# Recognition of a FAS1-like dehydratase domain by a nanobody

The target, a FAS1-like dehydratase domain-containing protein from Propionibacteriales: MPITAEHVGRRYPDTPEYVVSRAKIAEFAAALGDDNPAYAGDHPIAPPTFAAVIAAQAWGALFSDAELGLALNRIIHGEQNFTFHRPLTDGDAVISRLTIEKVRNRGQMDWITVLVDLTVDGQTVCESRSTLMHTREASHD

The starting binder, a nanobody (VHH): QVQLQESGGGLVQAGGSLRLSCAASGSELLFYLVGWYRQAPGKQREFVAISFFSDFNIAGSVKGRFTISRDNAKNTVYLQMNSLEPEDTAVYYCNVLTLEDSYWGQGTQVTVSA

Predicted starting complex, target first:
């Protein structure tokens, strides 16, 4: 069965805890070509895009859900939005959870909004919303 | 464990174009930060371009000439290089950055003749 509006609100298990480190923050900043001093020093904050990589841990459950019929090779990532209550910092132990927030089916296309809630000590730090476009397998059914 | 294979390098005249490919095995690239870096003889490795999800960043020195894209079906990231100049001559490396580690390809030589 393809993904439909009936799957809206489906929530997947928490990810394993990921601890943000200054070494990894520096690695990400260098990879982005961004030398902003906020990413270095005694208490560095992570570049905002670091949240996307942490949130990616939560997406595996979505693509492993056999009821959805999603295929990674037919996914296009559209819009990406982050809402931060504060920046991620060195030492944050992040637990993430994915929820299917919205589904729209149109022809051979599925338009899916995925919310990943990034929490530290049970408090939301960042909400990552991703729009996915999935093309169904071409068939004559 | 991610393994990366660059291809598409070669010799080209100034003003020409090349398309580099970075094919991955062992993991899906869609969710990872994938970048291109280059190193000219006697120089430090420098950032060229990076892609994650639908976002990207291109180094100022090549902005407007180079673009980065992905093909999820082939688990491959591309670097399209247009209007090539002799100073673009370098070994080009693909990099994948994960939460746990950083993976580099072996590099592909790009040579731009005057």
């Amino acid at each position: 069965m393809p993904i439909t509006a009936e799957h809206v609100g489906r929530r997947y298990p928490d990810t394993p805890e990921y601890v943000v480190s200054r070494a990894k923050i520096a690695e990400f900043a260098a990879a982005l070509g961004d030398d902003n001093p906020a990413y270095a020093g005694d208490h560095p904050i992570a570049p905002p895009t670091f949240a996307a990589v942490i949130a990616a841990q939560a997406w595996g459950a979505l693509f492993s859900d056999a009821e959805l019929g999603l295929a990674l090779n037919r996914i296009i990532h559209g819009e990406q939005n982050f809402t931060f209550h504060r920046p991620l910092t060195d030492g944050d132990a992040v637990i993430s959870r994915l929820t299917i927030e919205k589904v729209r089916n149109r022809g051979q296309m599925d338009w899916i909004t995925v919310l990943v809630d990034l929490t530290v000590d049970g408090q939301t730090v960042c909400e990552s919303r991703s729009t996915l476009m999935h093309t169904r397998e071409a068939s004559h059914d | 464990q991610v393994q990366l294979q660059e291809s598409g390098g070669g010799l080209v005249q100034a003003g020409g174009s090349l398309r580099l490919s970075c094919a991955a095995s062992g993991s899906e690239l869609l969710f990872y930060l994938v970048g291109w870096y280059r190193q000219a003889p006697g120089k430090q490795r420098e950032f060229v371009a990076i892609s994650f999800f639908s976002d990207f960043n291109i180094a100022g020195s090549v902005k407007g000439r180079f673009t980065i894209s992905r093909d999820n079906a082939k688990n491959t990231v591309y670097l399209q290089m247009n209007s090539l100049e002799p100073e673009d001559t370098a070994v080009y490396y693909c990099n994948v950055l994960t939460l746990e580690d950083s993976y580099w390809g072996q590099g592909t030589q790009v040579t731009v003749s005057a």

The site has three main parts. On the target, helical residues Lys24 to Leu32 and Thr49 to Gln57 form a largely nonpolar surface with Tyr18. Trp59, Phe63 and Leu72 offer a hydrophobic patch, and a strand presents Ile75, His77, Gly78 and Gln80. The binder's CDR3 loop meets the Tyr18 side, CDR1 covers the patch, and CDR2 reaches from the helices to the strand. Numbering is sequential along each chain and follows no antibody scheme.

Every structure and outcome here is a computed view of the interface, not a laboratory result. Each mutant is made from, and compared with, the reference, meaning the best design so far.

## The strand and the Tyr18 edge

Our calculations indicate that p.Ser54Leu, in CDR2, is roughly neutral toward complex formation, so the starting design remains the reference. Serine hydrogen-bonds to target His77 and the backbone of Gly78, whereas leucine only rests against His77. These polar bonds appear dispensable in this setting.

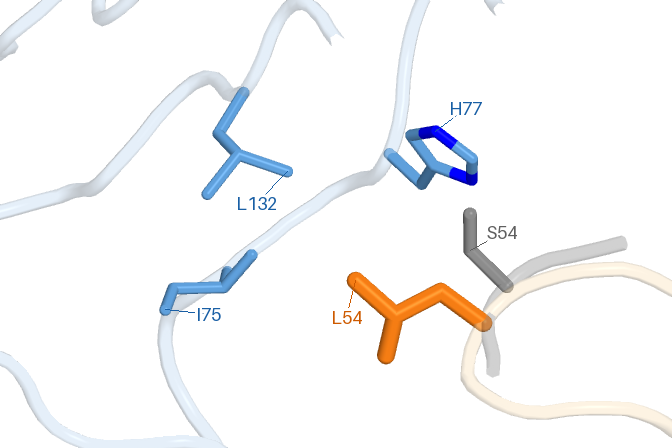
The site of p.Ser54Leu, with the earlier binder overlaid on the new pose: old side chain gray, new one orange, and target Ile75, His77 and Leu132 blue. The close-ups each come from a single predicted structure, whose polar contacts are dashed; the text goes by what most predictions agree on, which may be fewer bonds.

The predicted effect of p.Glu100Tyr, in CDR3, on binding is positive, and this mutant becomes the reference. Glutamate only grazes target Lys24, while tyrosine packs against target Tyr18; binder Phe52 also gains contact with target Val53. An aromatic partner for Tyr18 plausibly offers more than a charge that is hardly engaged.

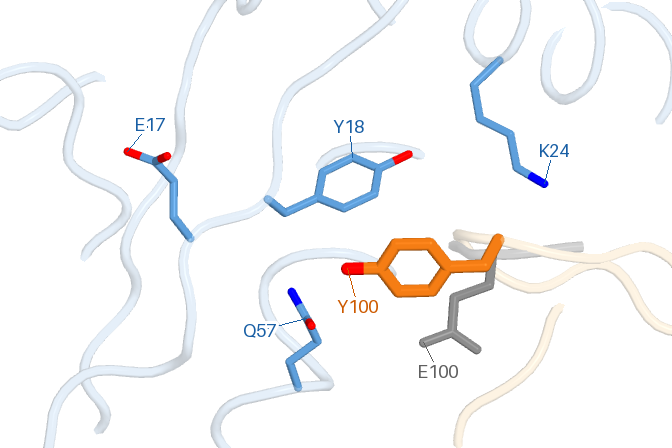
The substitution p.Glu100Tyr beside target Glu17, Tyr18, Lys24 and Gln57.

## Around Trp59 and Gln57

Carrying p.Phe53Leu in CDR2, the nanobody is predicted to bind more strongly than the reference, which it replaces. Both side chains lie against target Trp59 and His77, so the contact differences are elsewhere. Binder Leu30 now reaches Trp59, and binder Tyr32 and the Phe31 backbone hydrogen-bond to target Gln57, although binder Ile50 leaves target Leu32. The smaller leucine may let CDR1 settle closer.

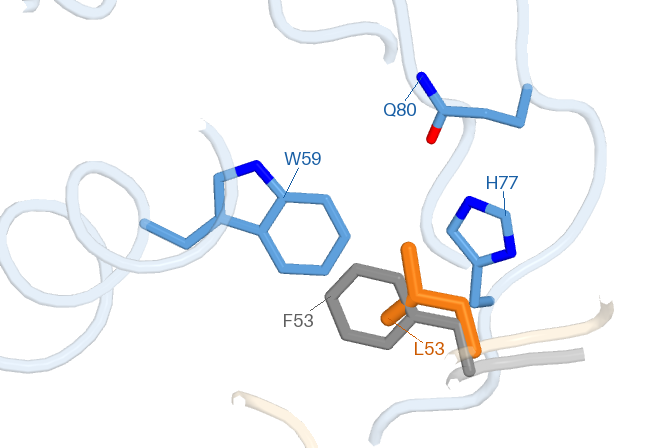
The substitution p.Phe53Leu among target Trp59, His77 and Gln80.

Following p.Phe31Tyr in CDR1 with p.Leu99Met and p.Ser102Pro in CDR3, predicted binding is greatly reduced, and the reference stands. Before the change, binder Phe31 engages target Ala56, Gln57, Trp59 and Leu72, binder Leu99 nestles between target Tyr18 and the helical surface, and binder Ser102 skims target Glu27. The mutant cannot be placed reliably, so its contacts offer no explanation. Proline might distort CDR3, but its effect is not isolated.

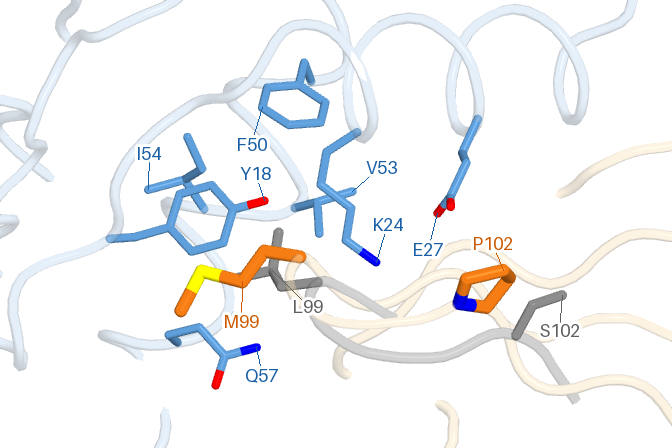
The substitutions p.Leu99Met and p.Ser102Pro with target Tyr18, Glu27, Phe50 and Ile54.

Our calculations indicate that p.Tyr32Asn, p.Asn57Lys and p.Leu99Ile, one in each CDR, together favor complex formation, and all are carried forward. Binder Asn32 keeps the hydrogen bond to target Gln57 without tyrosine's packing. Binder Lys57 bonds to the backbone of target Leu32 and Gly33, where asparagine made only glancing contact. Binder Ile99 preserves leucine's partners, and Ile50 regains target Leu32. The new backbone bonds are a plausible source of the gain, though the credit cannot be divided.

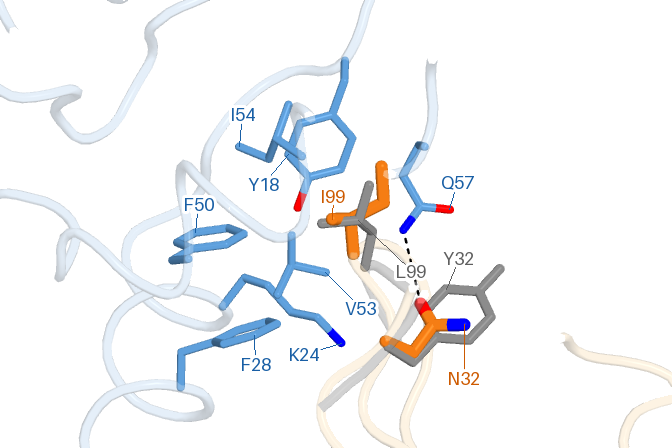
The substitutions p.Leu99Ile and p.Tyr32Asn near target Tyr18, Phe50, Val53, Ile54 and Gln57.

The computed effect of p.Phe31Tyr, p.Thr98Ser and p.Tyr100Arg on binding is about neutral, leaving the reference unchanged. Binder Tyr31 holds target Phe63 and Leu72 but lacks phenylalanine's contact with Trp59. Binder Ser98 retains the backbone bond to target Lys24, while Arg100 gives up target Tyr18 and merely brushes Lys24. The contacts do not explain why these losses cost so little.

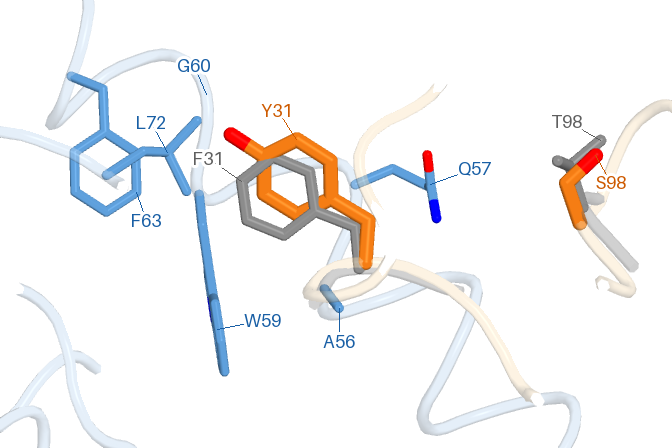
The substitutions p.Phe31Tyr and p.Thr98Ser, with target Gln57, Trp59, Phe63 and Leu72.

Carrying the reversion p.Leu53Phe, the nanobody is expected to bind more weakly than the reference, so leucine stays. The ring keeps target Trp59 and His77 and adds Gln80, but binder Phe31 loses target Leu72 and its backbone bond to Gln57. Binder Leu33 also trades target Leu32 for Val53. This again suggests that bulk at binder position 53 interferes with the seating of CDR1.

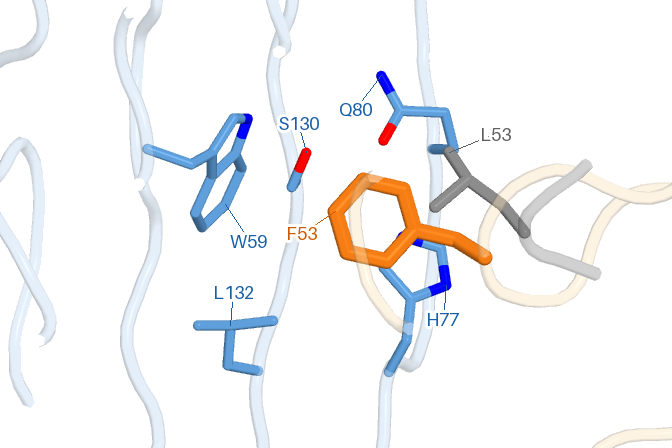
The substitution p.Leu53Phe among target Trp59, His77, Gln80, Ser130 and Leu132.

## The helical surface

Following p.Asn32Glu, p.Thr98Ser and p.Tyr100Asn, modelled binding is reduced, and none is kept. Binder Glu32 finds no stable partner, and target Gln57 loses its bonds to both that position and the binder's Phe31 backbone. Binder Ser98 still bonds to target Lys24, but Asn100 scarcely reaches target Tyr18. Since the earlier mutant with Ser98 and Arg100 is neutral, the disruption around Gln57 is a reasonable suspect.

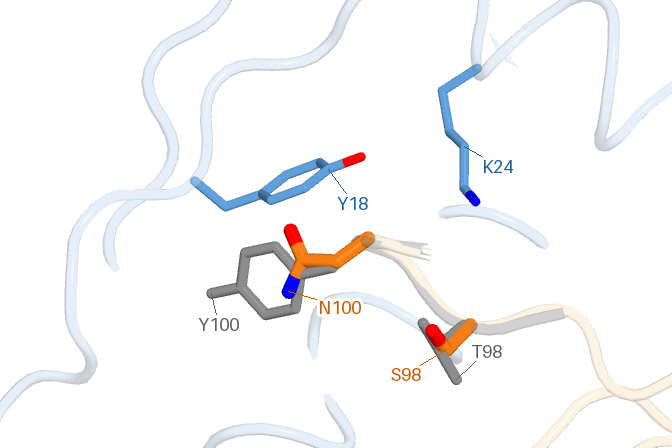
The substitutions p.Thr98Ser and p.Tyr100Asn beside target Tyr18 and Lys24.

Our calculations indicate that p.Phe52Leu in CDR2, with p.Asp101Glu and p.Ser102Ala in CDR3, disfavors complex formation; the reference is retained. Binder Leu52 touches target Thr49, Ala52 and Val53, as phenylalanine does, and binder position 102 remains peripheral. Binder Glu101, however, lacks aspartate's backbone bond to target Lys24. Among other shifts, binder Leu53 leaves target Trp59 and binder Ile99 leaves target Phe50. Even conservative substitutions can apparently combine to unsettle other contacts.

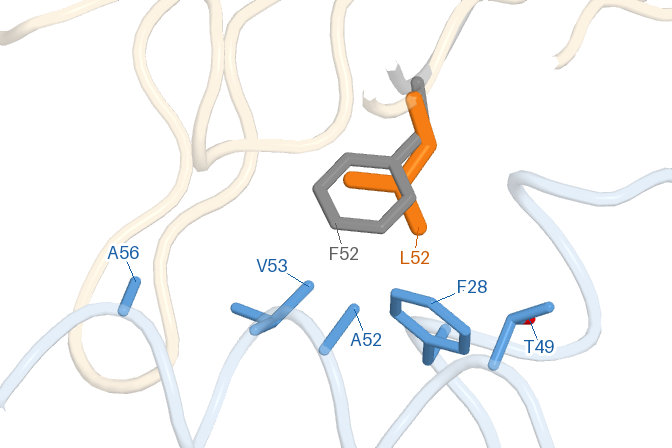
The substitution p.Phe52Leu against target Phe28, Thr49, Ala52, Val53 and Ala56.

## The hydrophobic contacts of CDR1 and CDR3

The predicted effect of p.Glu28Phe, in CDR1, on binding is negative, and glutamate stays. Either side chain lies against target Leu72, but in the mutant binder Phe31 loses that partner, and framework Asn72 loses its bond to the backbone of target Ile75. The added ring may compete with Phe31 for the same surface.

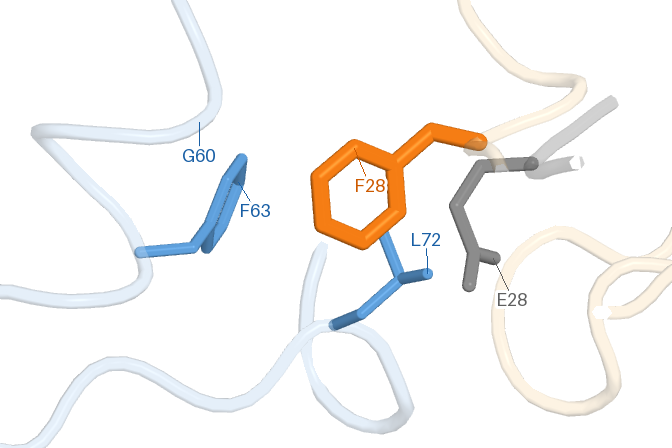
The substitution p.Glu28Phe near target Gly60, Phe63 and Leu72.

Carrying p.Phe31Leu, p.Leu33Phe and p.Ile99Pro, the nanobody is predicted to be a weaker binder and is set aside. Binder Leu31 exchanges target Phe63 for Ala56, while binder Phe33 keeps leucine's partners, target Phe28 and Leu32. Binder Pro99 retains the backbone bond to target Tyr18 but no longer reaches Phe50 or Ile54. Thinner hydrophobic packing in both loops is a likely cause.

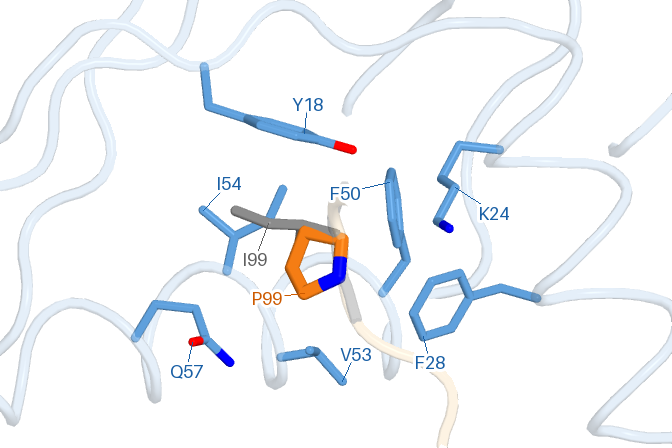
The substitution p.Ile99Pro with target Tyr18, Phe50, Val53, Ile54 and Gln57.

Following p.Phe31Leu, p.Ser54Tyr and p.Ile99Thr, computed binding falls sharply, and the reference holds. Binder Leu31 again misses target Phe63. Binder Tyr54 covers target His77 and Gly78, which serine only skims in this reference, while binder Thr99 loses packing with target Phe50 and Gln57. A hydroxyl in these nonpolar surroundings may be costly, although the other substitutions could contribute.

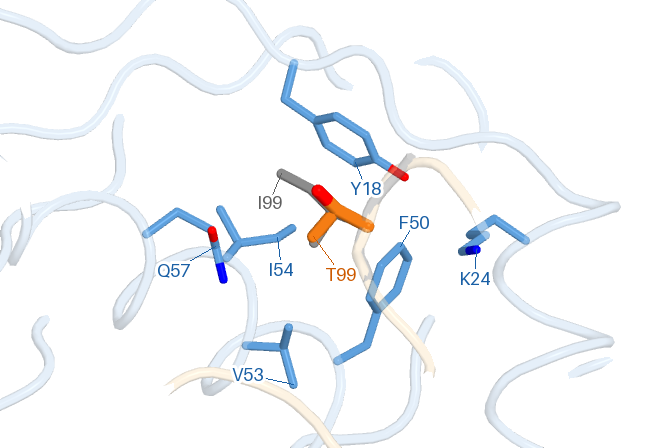
The substitution p.Ile99Thr with target Tyr18, Phe50, Val53, Ile54 and Gln57.

Our calculations indicate that p.Leu29Ile, p.Leu30Phe and p.Phe31Tyr, all in CDR1, favor complex formation, giving a new reference. Binder position 29 has no lasting contact before or after. Binder Phe30 packs against target Trp59, Leu72 and Ile75, where leucine made little contact, and binder Tyr31 adds target Gly60 to phenylalanine's partners. Fuller aromatic coverage of the patch probably underlies the gain, but neither ring is tested alone.

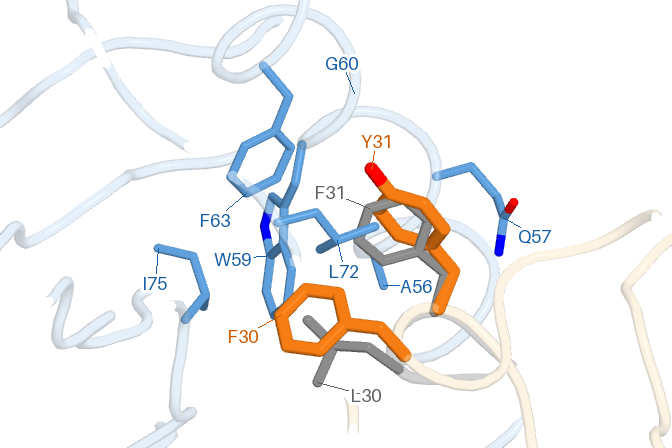
The substitutions p.Phe31Tyr and p.Leu30Phe with target Trp59, Gly60, Phe63, Leu72 and Ile75.

## From Lys24 across to His77

The modelled effect of p.Leu97Lys, p.Tyr100Asp and p.Ser102His on binding is negative, and these CDR3 substitutions are dropped. Binder Lys97 keeps target Phe28 but loses Glu27, against which binder His102 now rests. Binder Asp100 abandons target Tyr18 and hardly engages Lys24. In CDR1, Phe30 gains contacts while Tyr31 loses some. Charges that look complementary to the target's Glu27 and Lys24 seem a poor exchange for packing.

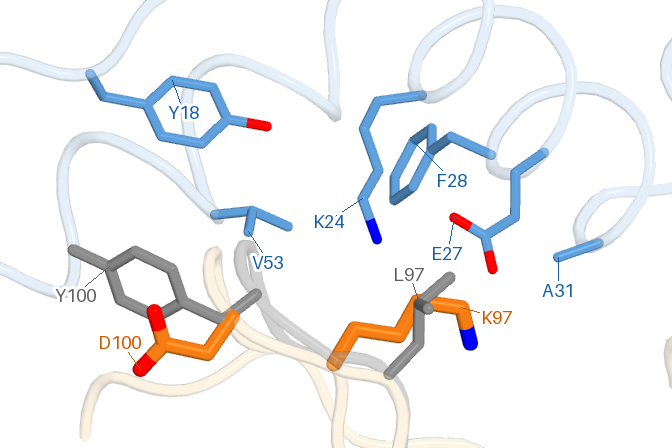
The substitutions p.Leu97Lys and p.Tyr100Asp beside target Tyr18, Lys24, Glu27 and Phe28.

Carrying p.Leu53Gly, the nanobody is predicted to bind far more weakly, so leucine is retained. Glycine loses target Trp59 and only grazes His77. Although binder Phe30 gains contact with His77, binder Ser54 loses its hydrogen bond there, and the binder's Tyr31 backbone releases target Gln57. Removing the side chain probably leaves a gap and loosens CDR2.

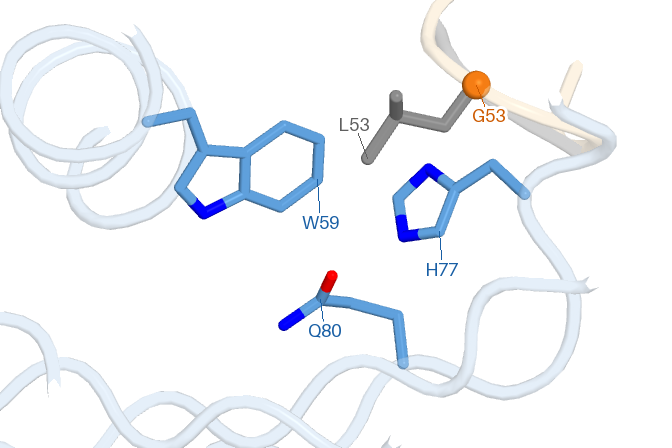
The substitution p.Leu53Gly among target Trp59, His77 and Gln80.

Following p.Tyr31Phe, p.Asp55Glu and p.Asp101Gly, expected binding is reduced, and the reference stands. Binder Phe31 touches target Ala56 in place of Gly60, and binder position 55 has no persistent partner with either acid. Binder Gly101 loses the backbone bond to target Lys24, perhaps through added flexibility. The changes at 31 and 101 are both credible causes.

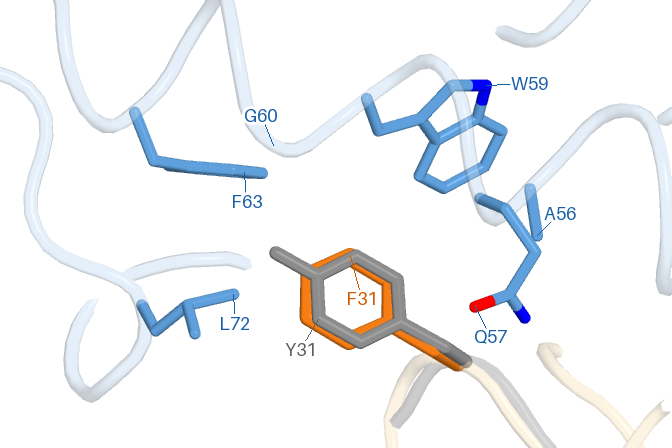
The substitution p.Tyr31Phe with target Ala56, Trp59, Gly60, Phe63 and Leu72.

Our calculations indicate that p.Ile50Gly, p.Leu53Val and p.Asp101Phe disfavor complex formation, and none is adopted. Binder Gly50 gives up target Leu32, binder Val53 keeps target Trp59 and His77, and binder Phe101 loses the backbone bond to target Lys24. Hydrogen bonds from binder Ser54 to target His77 and from binder Lys57 to target Leu32 also disappear, suggesting a cost spread over CDR2 and CDR3.

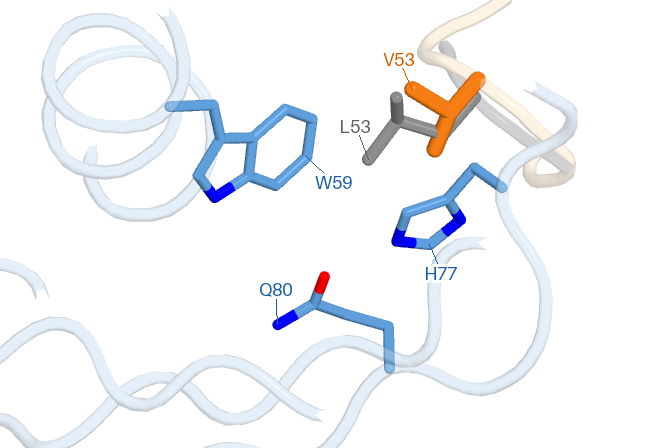
The substitution p.Leu53Val among target Trp59, His77 and Gln80.

## The interface as a whole

The best design carries p.Leu29Ile, p.Leu30Phe, p.Phe31Tyr, p.Tyr32Asn, p.Phe53Leu, p.Asn57Lys, p.Leu99Ile and p.Glu100Tyr. It is predicted to be a far better binder than the starting design, and its interface is modelled with confidence.

Its sequence: QVQLQESGGGLVQAGGSLRLSCAASGSEIFYNLVGWYRQAPGKQREFVAISFLSDFKIAGSVKGRFTISRDNAKNTVYLQMNSLEPEDTAVYYCNVLTIYDSYWGQGTQVTVSA

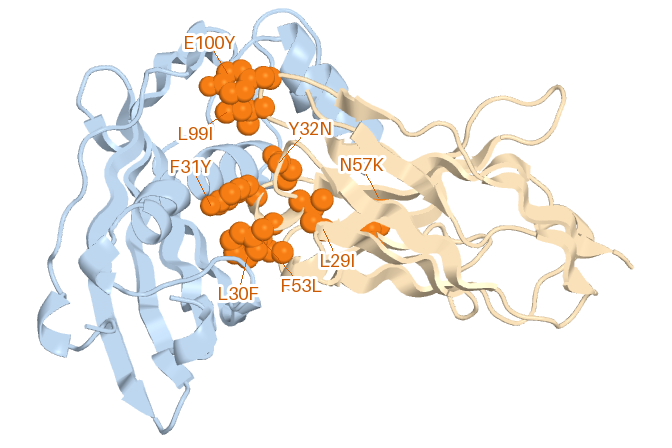
The whole final complex, with the target pale blue, the binder pale orange and side chains that differ from the start as orange spheres.

For this target, the predictions favor well-fitted hydrophobic side chains supported by backbone hydrogen bonds. Single substitutions give the clearest lessons. At binder position 53, against target Trp59 and His77, leucine does better than phenylalanine and far better than glycine. At binder position 100, beside target Tyr18, tyrosine does better than glutamate, although arginine is tolerated in one combination.

Grouped substitutions suggest the rest. The predictions favor aromatic rings at binder positions 30 and 31 over the target's Trp59 patch, isoleucine or leucine at 99 against target Phe50, Val53 and Ile54, and lysine at 57 reaching the target's Leu32 backbone. The favored designs also keep nonpolar residues at binder positions 33, 50, 52 and 97, along with backbone bonds from position 31 to target Gln57, from 99 to target Tyr18, and from 98 and Asp101 to target Lys24.

The predictions argue against phenylalanine at binder position 28 and, less certainly, against leucine at 31, proline or threonine at 99, new charges at 32 or 97, and replacement of Asp101. A substitution that keeps or extends its own contacts can still be disfavored, so each is best judged by what happens across the whole interface.